# Swapping side chains on a nanobody against an HsdR N-terminal domain protein

The target is a type I restriction enzyme HsdR N-terminal domain-containing protein from Chitinophagaceae.

Target sequence: MITINYPKFNFKIKEEKSKKLIFDEVRKLWVRLTPEEWVRQNFLQYLIQQKHYPASLIAVEKEIFIADVKKRCDIIIYKNSQPFIIVECKEMNVPINEKVINQILTYNQSLRVAILIITNGNSTFAYETLTQKTLTDIPEFNIA

Starting nanobody, numbered sequentially along the chain: EVQLVESGGGLVQAGGSLRLSCVASGIDLDNYWMAWYRQPPGNERDWVATIFQDVPFYADSVKGRFTVSRDNAKNTLYLQMNSLEPEDTATYYCWDAKSQIWGQGTLVTVSS

The two are predicted to dock like this:
């Protein structure tokens, strides 16, 4: 498990019709601020600001097709015009245990991405699919 | 050494209010993620509220009645509990994400 020390990122937050909204800088739109969305937005800014992934290579809550099955992914990072990393976000009170990890790996086994990441904001699990190894840190964008 | 110490629990009548405090020591707070959990007698520990970078989130069972807040100058997390119900009876725990340490808990008993 990876523990990320999030810096305090600057977010735009407003209230509309008794609902809190947060501005997604990648999608350029306001979305409902839920516990899971808070995790997603912090992880997104961590990728961009700390790990240096270009925002232009990131898609958020995008539907993709795998073997004619539609799948909505929380965060997708592209490399060489292909999905390279997929991130699944959970709200902070959902534990990232062996059962949850196995369910997500099984659900995503048809995906052909290099790295699968699962995070609840407290704990982060990162898995390199080809080597079948857990990672000890989120890789920086680079690179070769 | 990191320690979290809860206080402010006690016996209160239904409809009453309590304010819990959790004082942190031995920690350099560059991560703002802290939470309250509670463990009713004979049951599992349940999430109550979280504050993450000054944004609060609440379990559905406490929304509108409980308020989480933090005073970083005092290294203290608060839980203001209003309109208490007998179902709120539990030991309340403070948790810090950076250290992953729990406090020892403070008992809240709500009588009907």

Every structure and binding outcome here is a computed prediction, with no measurement behind it.

## 1. W33F

The binder's W33, in CDR1, rests against target M92 and G121. According to the prediction, the W33F variant binds about as well as the starting design, which remains the reference, the best design so far. Phenylalanine keeps M92 and meets target N122 in place of G121, so a smaller aromatic ring seems sufficient.

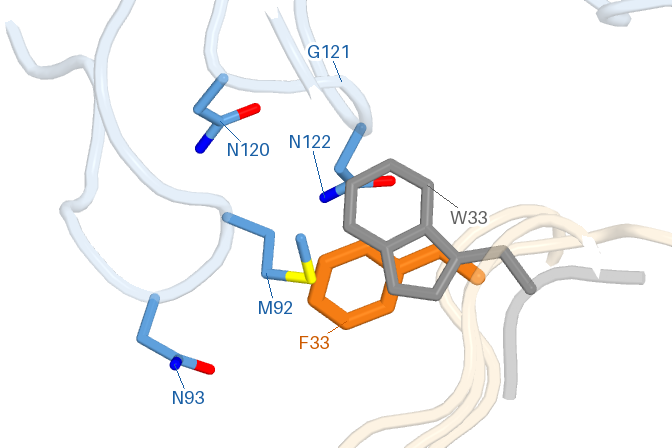
W33F beside target M92, N93 and N120–N122, with the old side chain gray, the new one orange and target residues blue. Dashes in these pictures mark polar contacts in a single prediction; the text goes by what most predictions agree on, which may be fewer bonds.

## 2. F57G

In the binder's CDR2, F57 covers target L33, T34, P35, W38 and M92. Predicted binding after F57G: sharply reduced. No reliable bound arrangement emerges. Glycine has no side chain to cover this largely hydrophobic patch, and it may also loosen the loop.

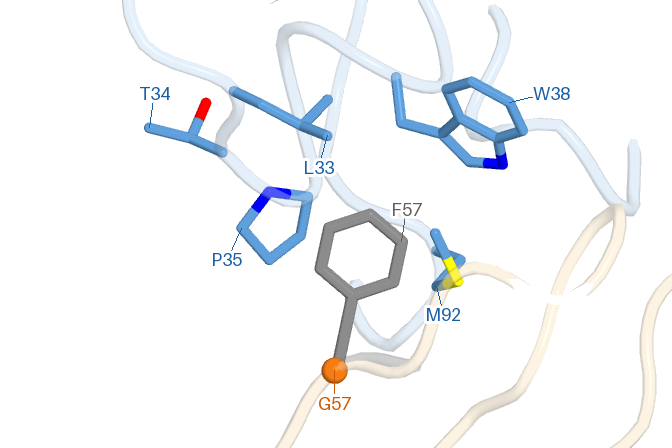
F57G laid onto the earlier design's pose, with target L33–P35, W38 and M92.

## 3. T50V

The binder's T50, in CDR2, touches target M92. With T50V in place, the binder is expected to bind better, and this becomes the reference. Valine keeps the contact while replacing a hydroxyl with a methyl, which probably suits the greasy methionine. Elsewhere, binder Y32 reaches target T3, binder W33 reaches target W38, and binder Y37 hydrogen-bonds to target N93.

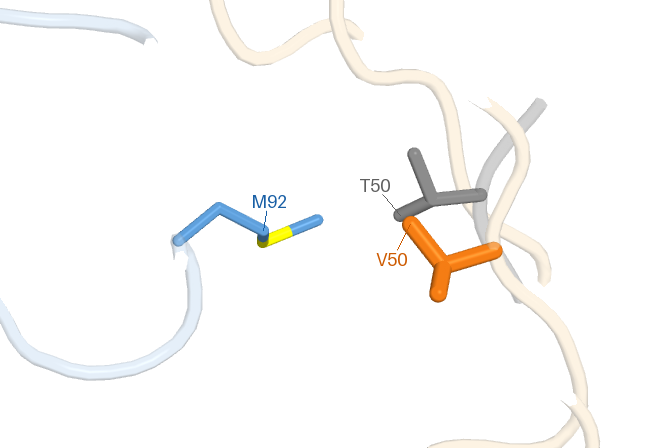
T50V beside target M92.

## 4. Q53W

The reference's Q53, in CDR2, hydrogen-bonds to the backbone of target Y6. The prediction has the Q53W variant binding worse, with no dependable pose. A rigid indole probably cannot reproduce the hydrogen bonding of a slender, flexible amide.

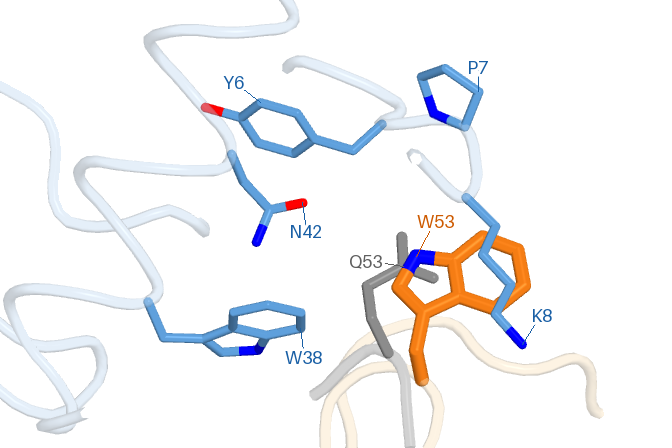
Q53W with target Y6–K8, W38 and N42.

## 5. Q100K

The binder's Q100, in CDR3, has no consistent contact with the target. Modelled binding after Q100K: essentially unchanged, so the reference stays. Lysine only grazes target T3, N122 and S123. Binder W95 gains contact with target N122, while binder Y32 loses target T3. The position appears too peripheral for the added charge to matter.

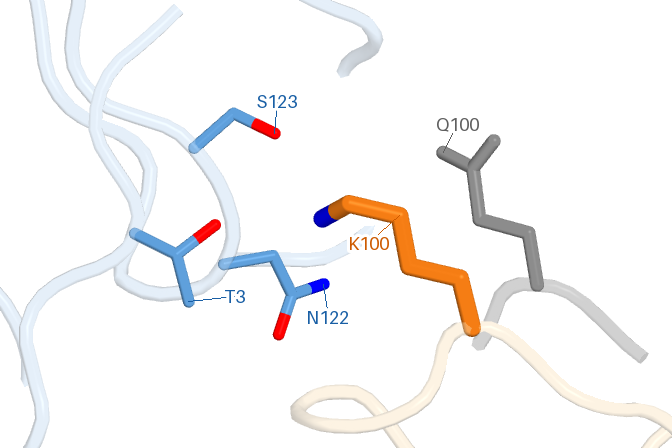
Q100K with target T3, N122 and S123.

## 6. W33F+V50I+F57W

In the reference, binder W33 touches target W38, V39, M92 and G121. Binder V50 meets target M92, and binder F57 lies across target L33, T34, P35 and W38. With W33F+V50I+F57W, the binder is predicted to bind better, and all three swaps enter the reference.

F33 now sits against target M92, G121 and N122, I50 extends to target N93, and W57 adds M92 to its patch. Binder F52 gains target M92 and G121, and binder N31 reaches target K8, although the hydrogen bonds from binder Y37 and Q53 noted earlier are lost. A closer hydrophobic fit around M92 may explain the gain, but this trial cannot divide the credit among the swaps.

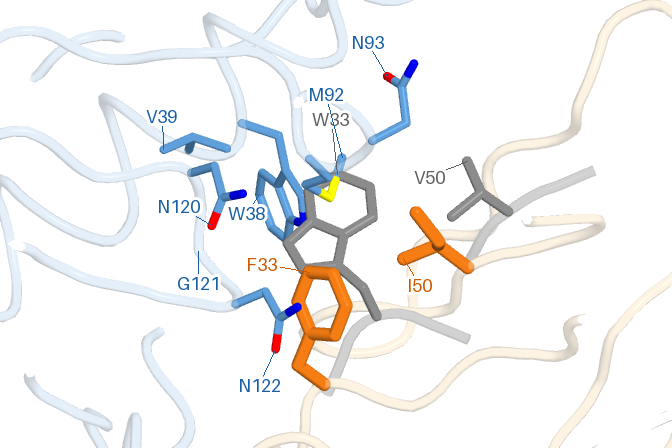
W33F+V50I with target W38, V39, M92, N93 and N120–N122.

## 7. F33L

The binder's F33 lies against target M92, G121 and N122. According to the prediction, the F33L variant binds worse than the reference. Leucine loses G121, and binder W95 loses a hydrogen bond to target N122. Glycine leaves its backbone exposed, and a flat ring probably covers that surface better than a branched chain does.

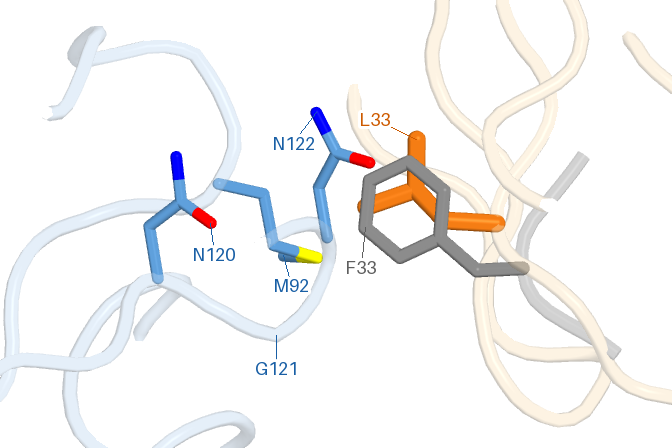
F33L with target M92 and N120–N122.

## 8. W57F

The binder's W57 spans target L33, T34, P35, W38 and M92. Computed binding after W57F: reduced. Phenylalanine no longer reaches L33, binder F33 slips off target G121, and the hydrogen bond from binder W95 to target N122 disappears. This reversal isolates one swap from trial 6 and suggests that the broader indole contributes to that gain.

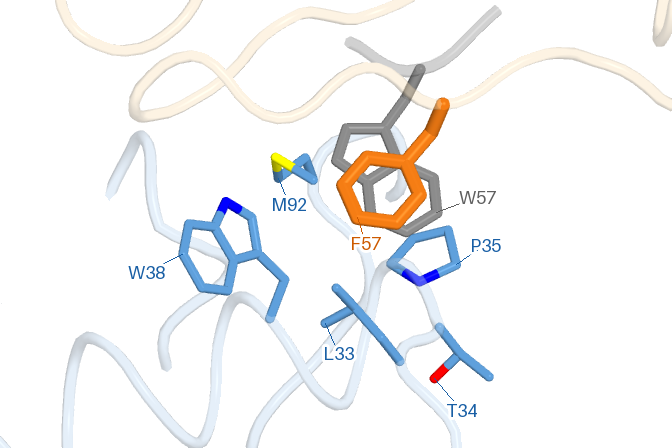
W57F with target L33–P35, W38 and M92.

## 9. V55P+P56T+W57F

Within CDR2, binder V55 touches target W38, binder P56 makes no lasting contact, and W57 covers the patch just described. With V55P+P56T+W57F, the binder is expected to bind far worse, and no convincing pose is found. Moving a proline changes which backbone angles are allowed, so the loop may be reshaped as well as losing its indole. Neither V55P nor P56T can be judged separately.

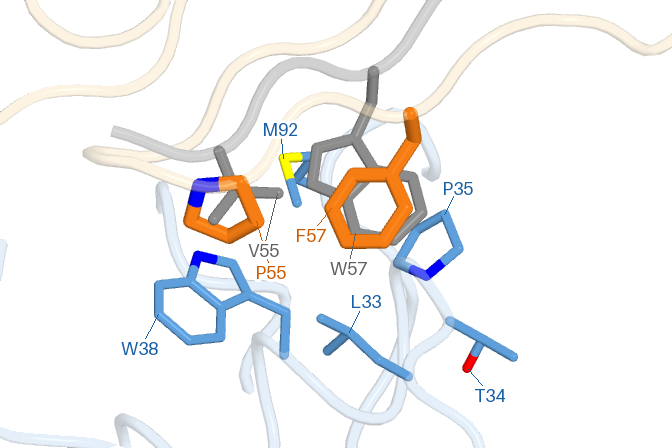
W57F+V55P with target L33–P35, W38 and M92.

## 10. M34I

The binder's M34, in CDR1, makes no steady contact with the target. The M34I variant is predicted to bind better and becomes the reference. Isoleucine stays clear of the target too, while binder N31 loses target K8 and binder I50 loses target N93. Contacts do not explain the gain. This position usually faces a nanobody's core, so a stiffer side chain might steady the loop.

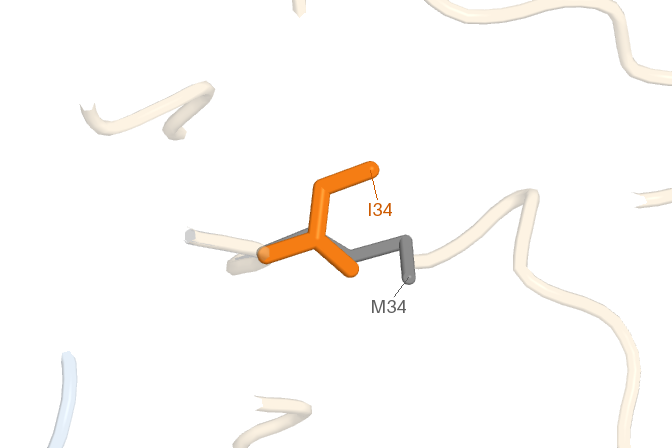
M34I, with no target residue close enough to draw.

## 11. K98L

In CDR3, binder K98 leans on target N5. Predicted binding after K98L: reduced. Leucine still touches N5, and binder Q53 gains a hydrogen bond to the backbone of target Y6. However, binder Q53 and W95 lose their hydrogen bonds to target N42 and N122, respectively. Lysine's flexibility and charged tip may suit this polar edge better.

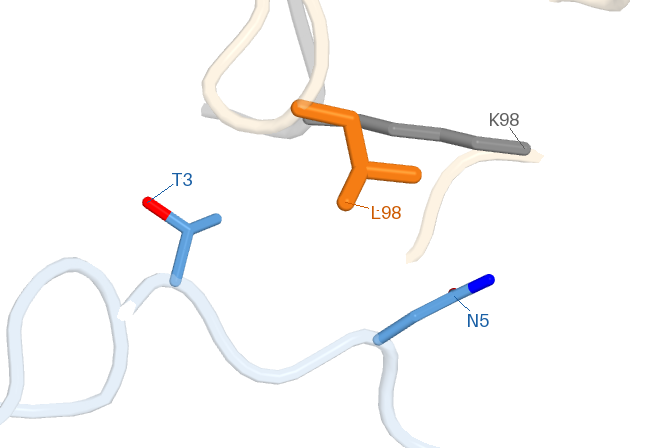
K98L with target T3 and N5.

## 12. W57F

The reference now carries I34, and its W57 still covers target L33, T34, P35, W38 and M92. With W57F in this background, the binder is modelled as binding far worse. Again the smaller ring loses L33, and binder W95 loses its hydrogen bond to target N122. Binder K98 also leaves target N5. The repeated result supports the idea that this patch needs tryptophan's reach.

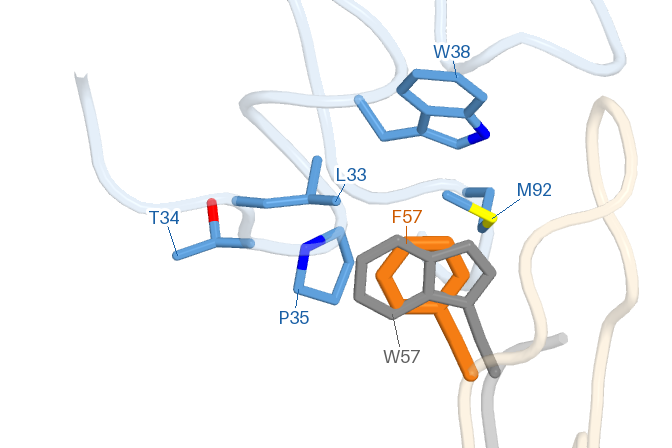
W57F beside target L33–P35, W38 and M92.

## 13. Y32W

The binder's Y32, in CDR1, lies along target I4, N5 and Y6 and hydrogen-bonds to the I4 backbone. According to the prediction, the Y32W variant binds far worse. The pose shifts, putting tryptophan against target Y6, K8 and W38. Binder F33 trades target N122 for W38, and binder F52 loses both target Y6 and a backbone hydrogen bond with target W38. The bulkier ring, lacking a hydroxyl, probably cannot take tyrosine's place along the target's N-terminal stretch.

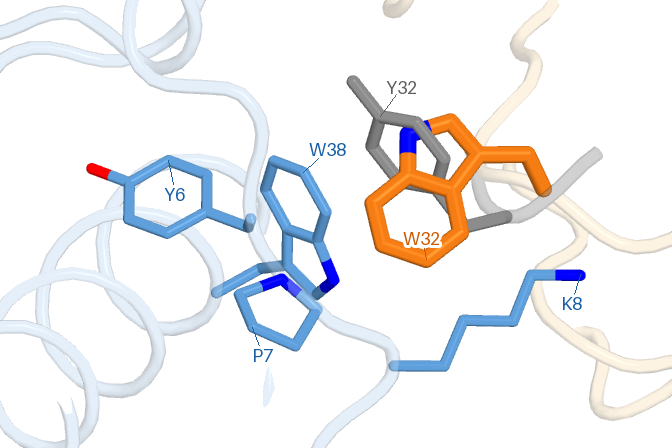
Y32W with target Y6–K8 and W38, the old binder laid onto the new pose.

## 14. Q53H

The binder's Q53 now touches target Y6, W38 and N42, hydrogen-bonding to N42 and to the backbone of target P7. Computed binding after Q53H: greatly reduced, with no trustworthy pose. Histidine can form hydrogen bonds too, so polarity alone seems insufficient. Together with Q53W, this suggests that the site needs glutamine's flexible reach and amide geometry.

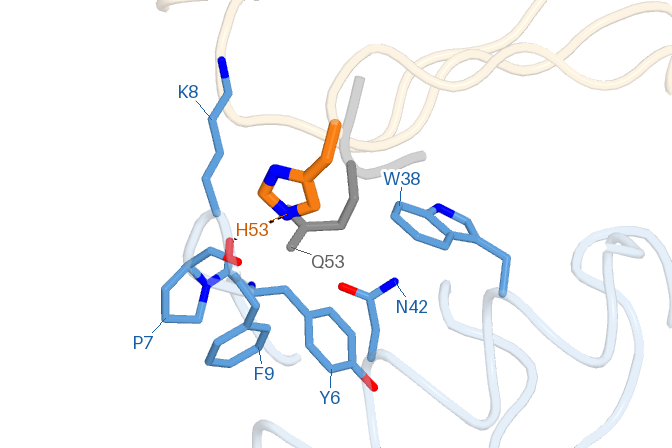
Q53H with target Y6–F9, W38 and N42.

## 15. F52I

The binder's F52, in CDR2, nestles among target Y6, W38, V39, N42, M92 and G121 and makes a backbone hydrogen bond with W38. With F52I, the binder is expected to bind far worse, and it finds no well-defined position on the target. Isoleucine is hydrophobic but shorter and branched near the backbone, so it probably cannot fill this aromatic-lined site.

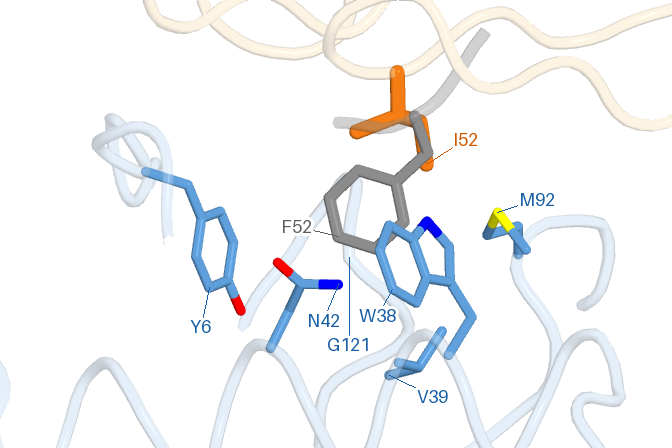
F52I laid onto the earlier design's pose, with target Y6, W38, V39, N42, M92 and G121.

## 16. F33Y

The binder's F33 still contacts target M92, G121 and N122. The prediction has the F33Y variant binding far worse. Tyrosine keeps those contacts and adds hydrogen bonds to the backbone of target M92 and N120, so the contacts alone do not explain the loss. Because the larger tryptophan was tolerated earlier, the likely problem is the hydroxyl at the ring's tip, which may cost more to strip of water than its new bonds repay.

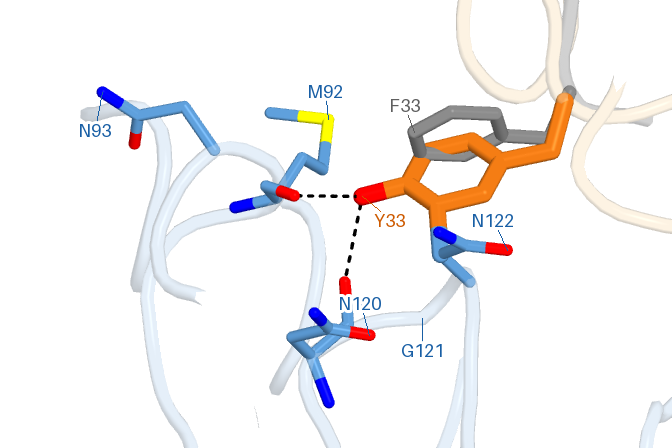
F33Y with target M92, N93 and N120–N122.

## 17. N31S

The reference's N31, in CDR1, has no persistent contact with the target. Predicted binding after N31S: improved, making this the reference. Serine also stays off the target, but neighbouring Y32 gains contact with target T3 and a hydrogen bond to the backbone of target N122. The smaller residue may help indirectly by letting the tyrosine settle.

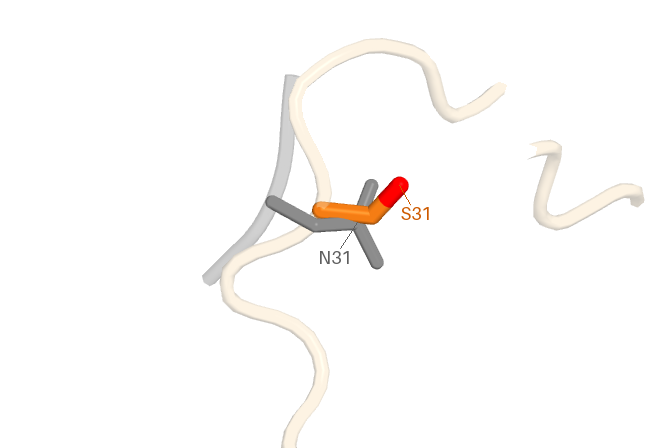
N31S, with no target residue close enough to draw.

## The resulting design

The design from trial 17 is the best overall, carrying N31S+W33F+M34I+T50I+F57W relative to the start. It is predicted to bind far better than the starting nanobody, and its interface is modelled with confidence.

Final sequence: EVQLVESGGGLVQAGGSLRLSCVASGIDLDSYFIAWYRQPPGNERDWVAIIFQDVPWYADSVKGRFTVSRDNAKNTLYLQMNSLEPEDTATYYCWDAKSQIWGQGTLVTVSS

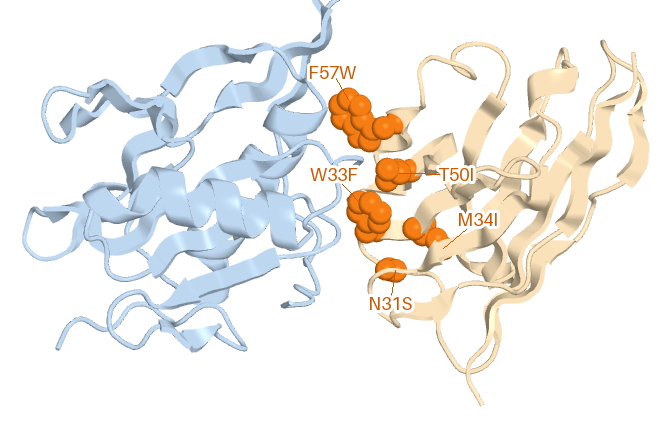
The whole final complex, with the target pale blue, the binder pale orange and the side chains that differ from the start as orange spheres.

## What this target wants from a binder

The predictions favor hydrophobic, mostly aromatic cover around target W38 and M92. On the binder, that means phenylalanine at 52, tryptophan at 57 to reach target L33, isoleucine or valine at 50, and phenylalanine or tryptophan at 33, against target G121.

Around this core, they favor precisely placed polar groups. Binder Y32 hydrogen-bonds to the backbone of target I4 and N122, binder Q53 to target N42 and the P7 backbone, and binder K98 rests on target N5. The modelled interface also has binder D54 in a salt bridge with target K8, binder W47 against target N93, binder V55 against target W38, and binder W95 hydrogen-bonded to target N122, though none of these was swapped alone. Binder S31 and I34 are favored despite having no steady contact with the target.

The predictions argue against shrinking binder residue 57, replacing the rings at 33 or 52 with branched chains, adding a hydroxyl at 33, or putting tryptophan at 32, a ring at 53 or leucine at 98.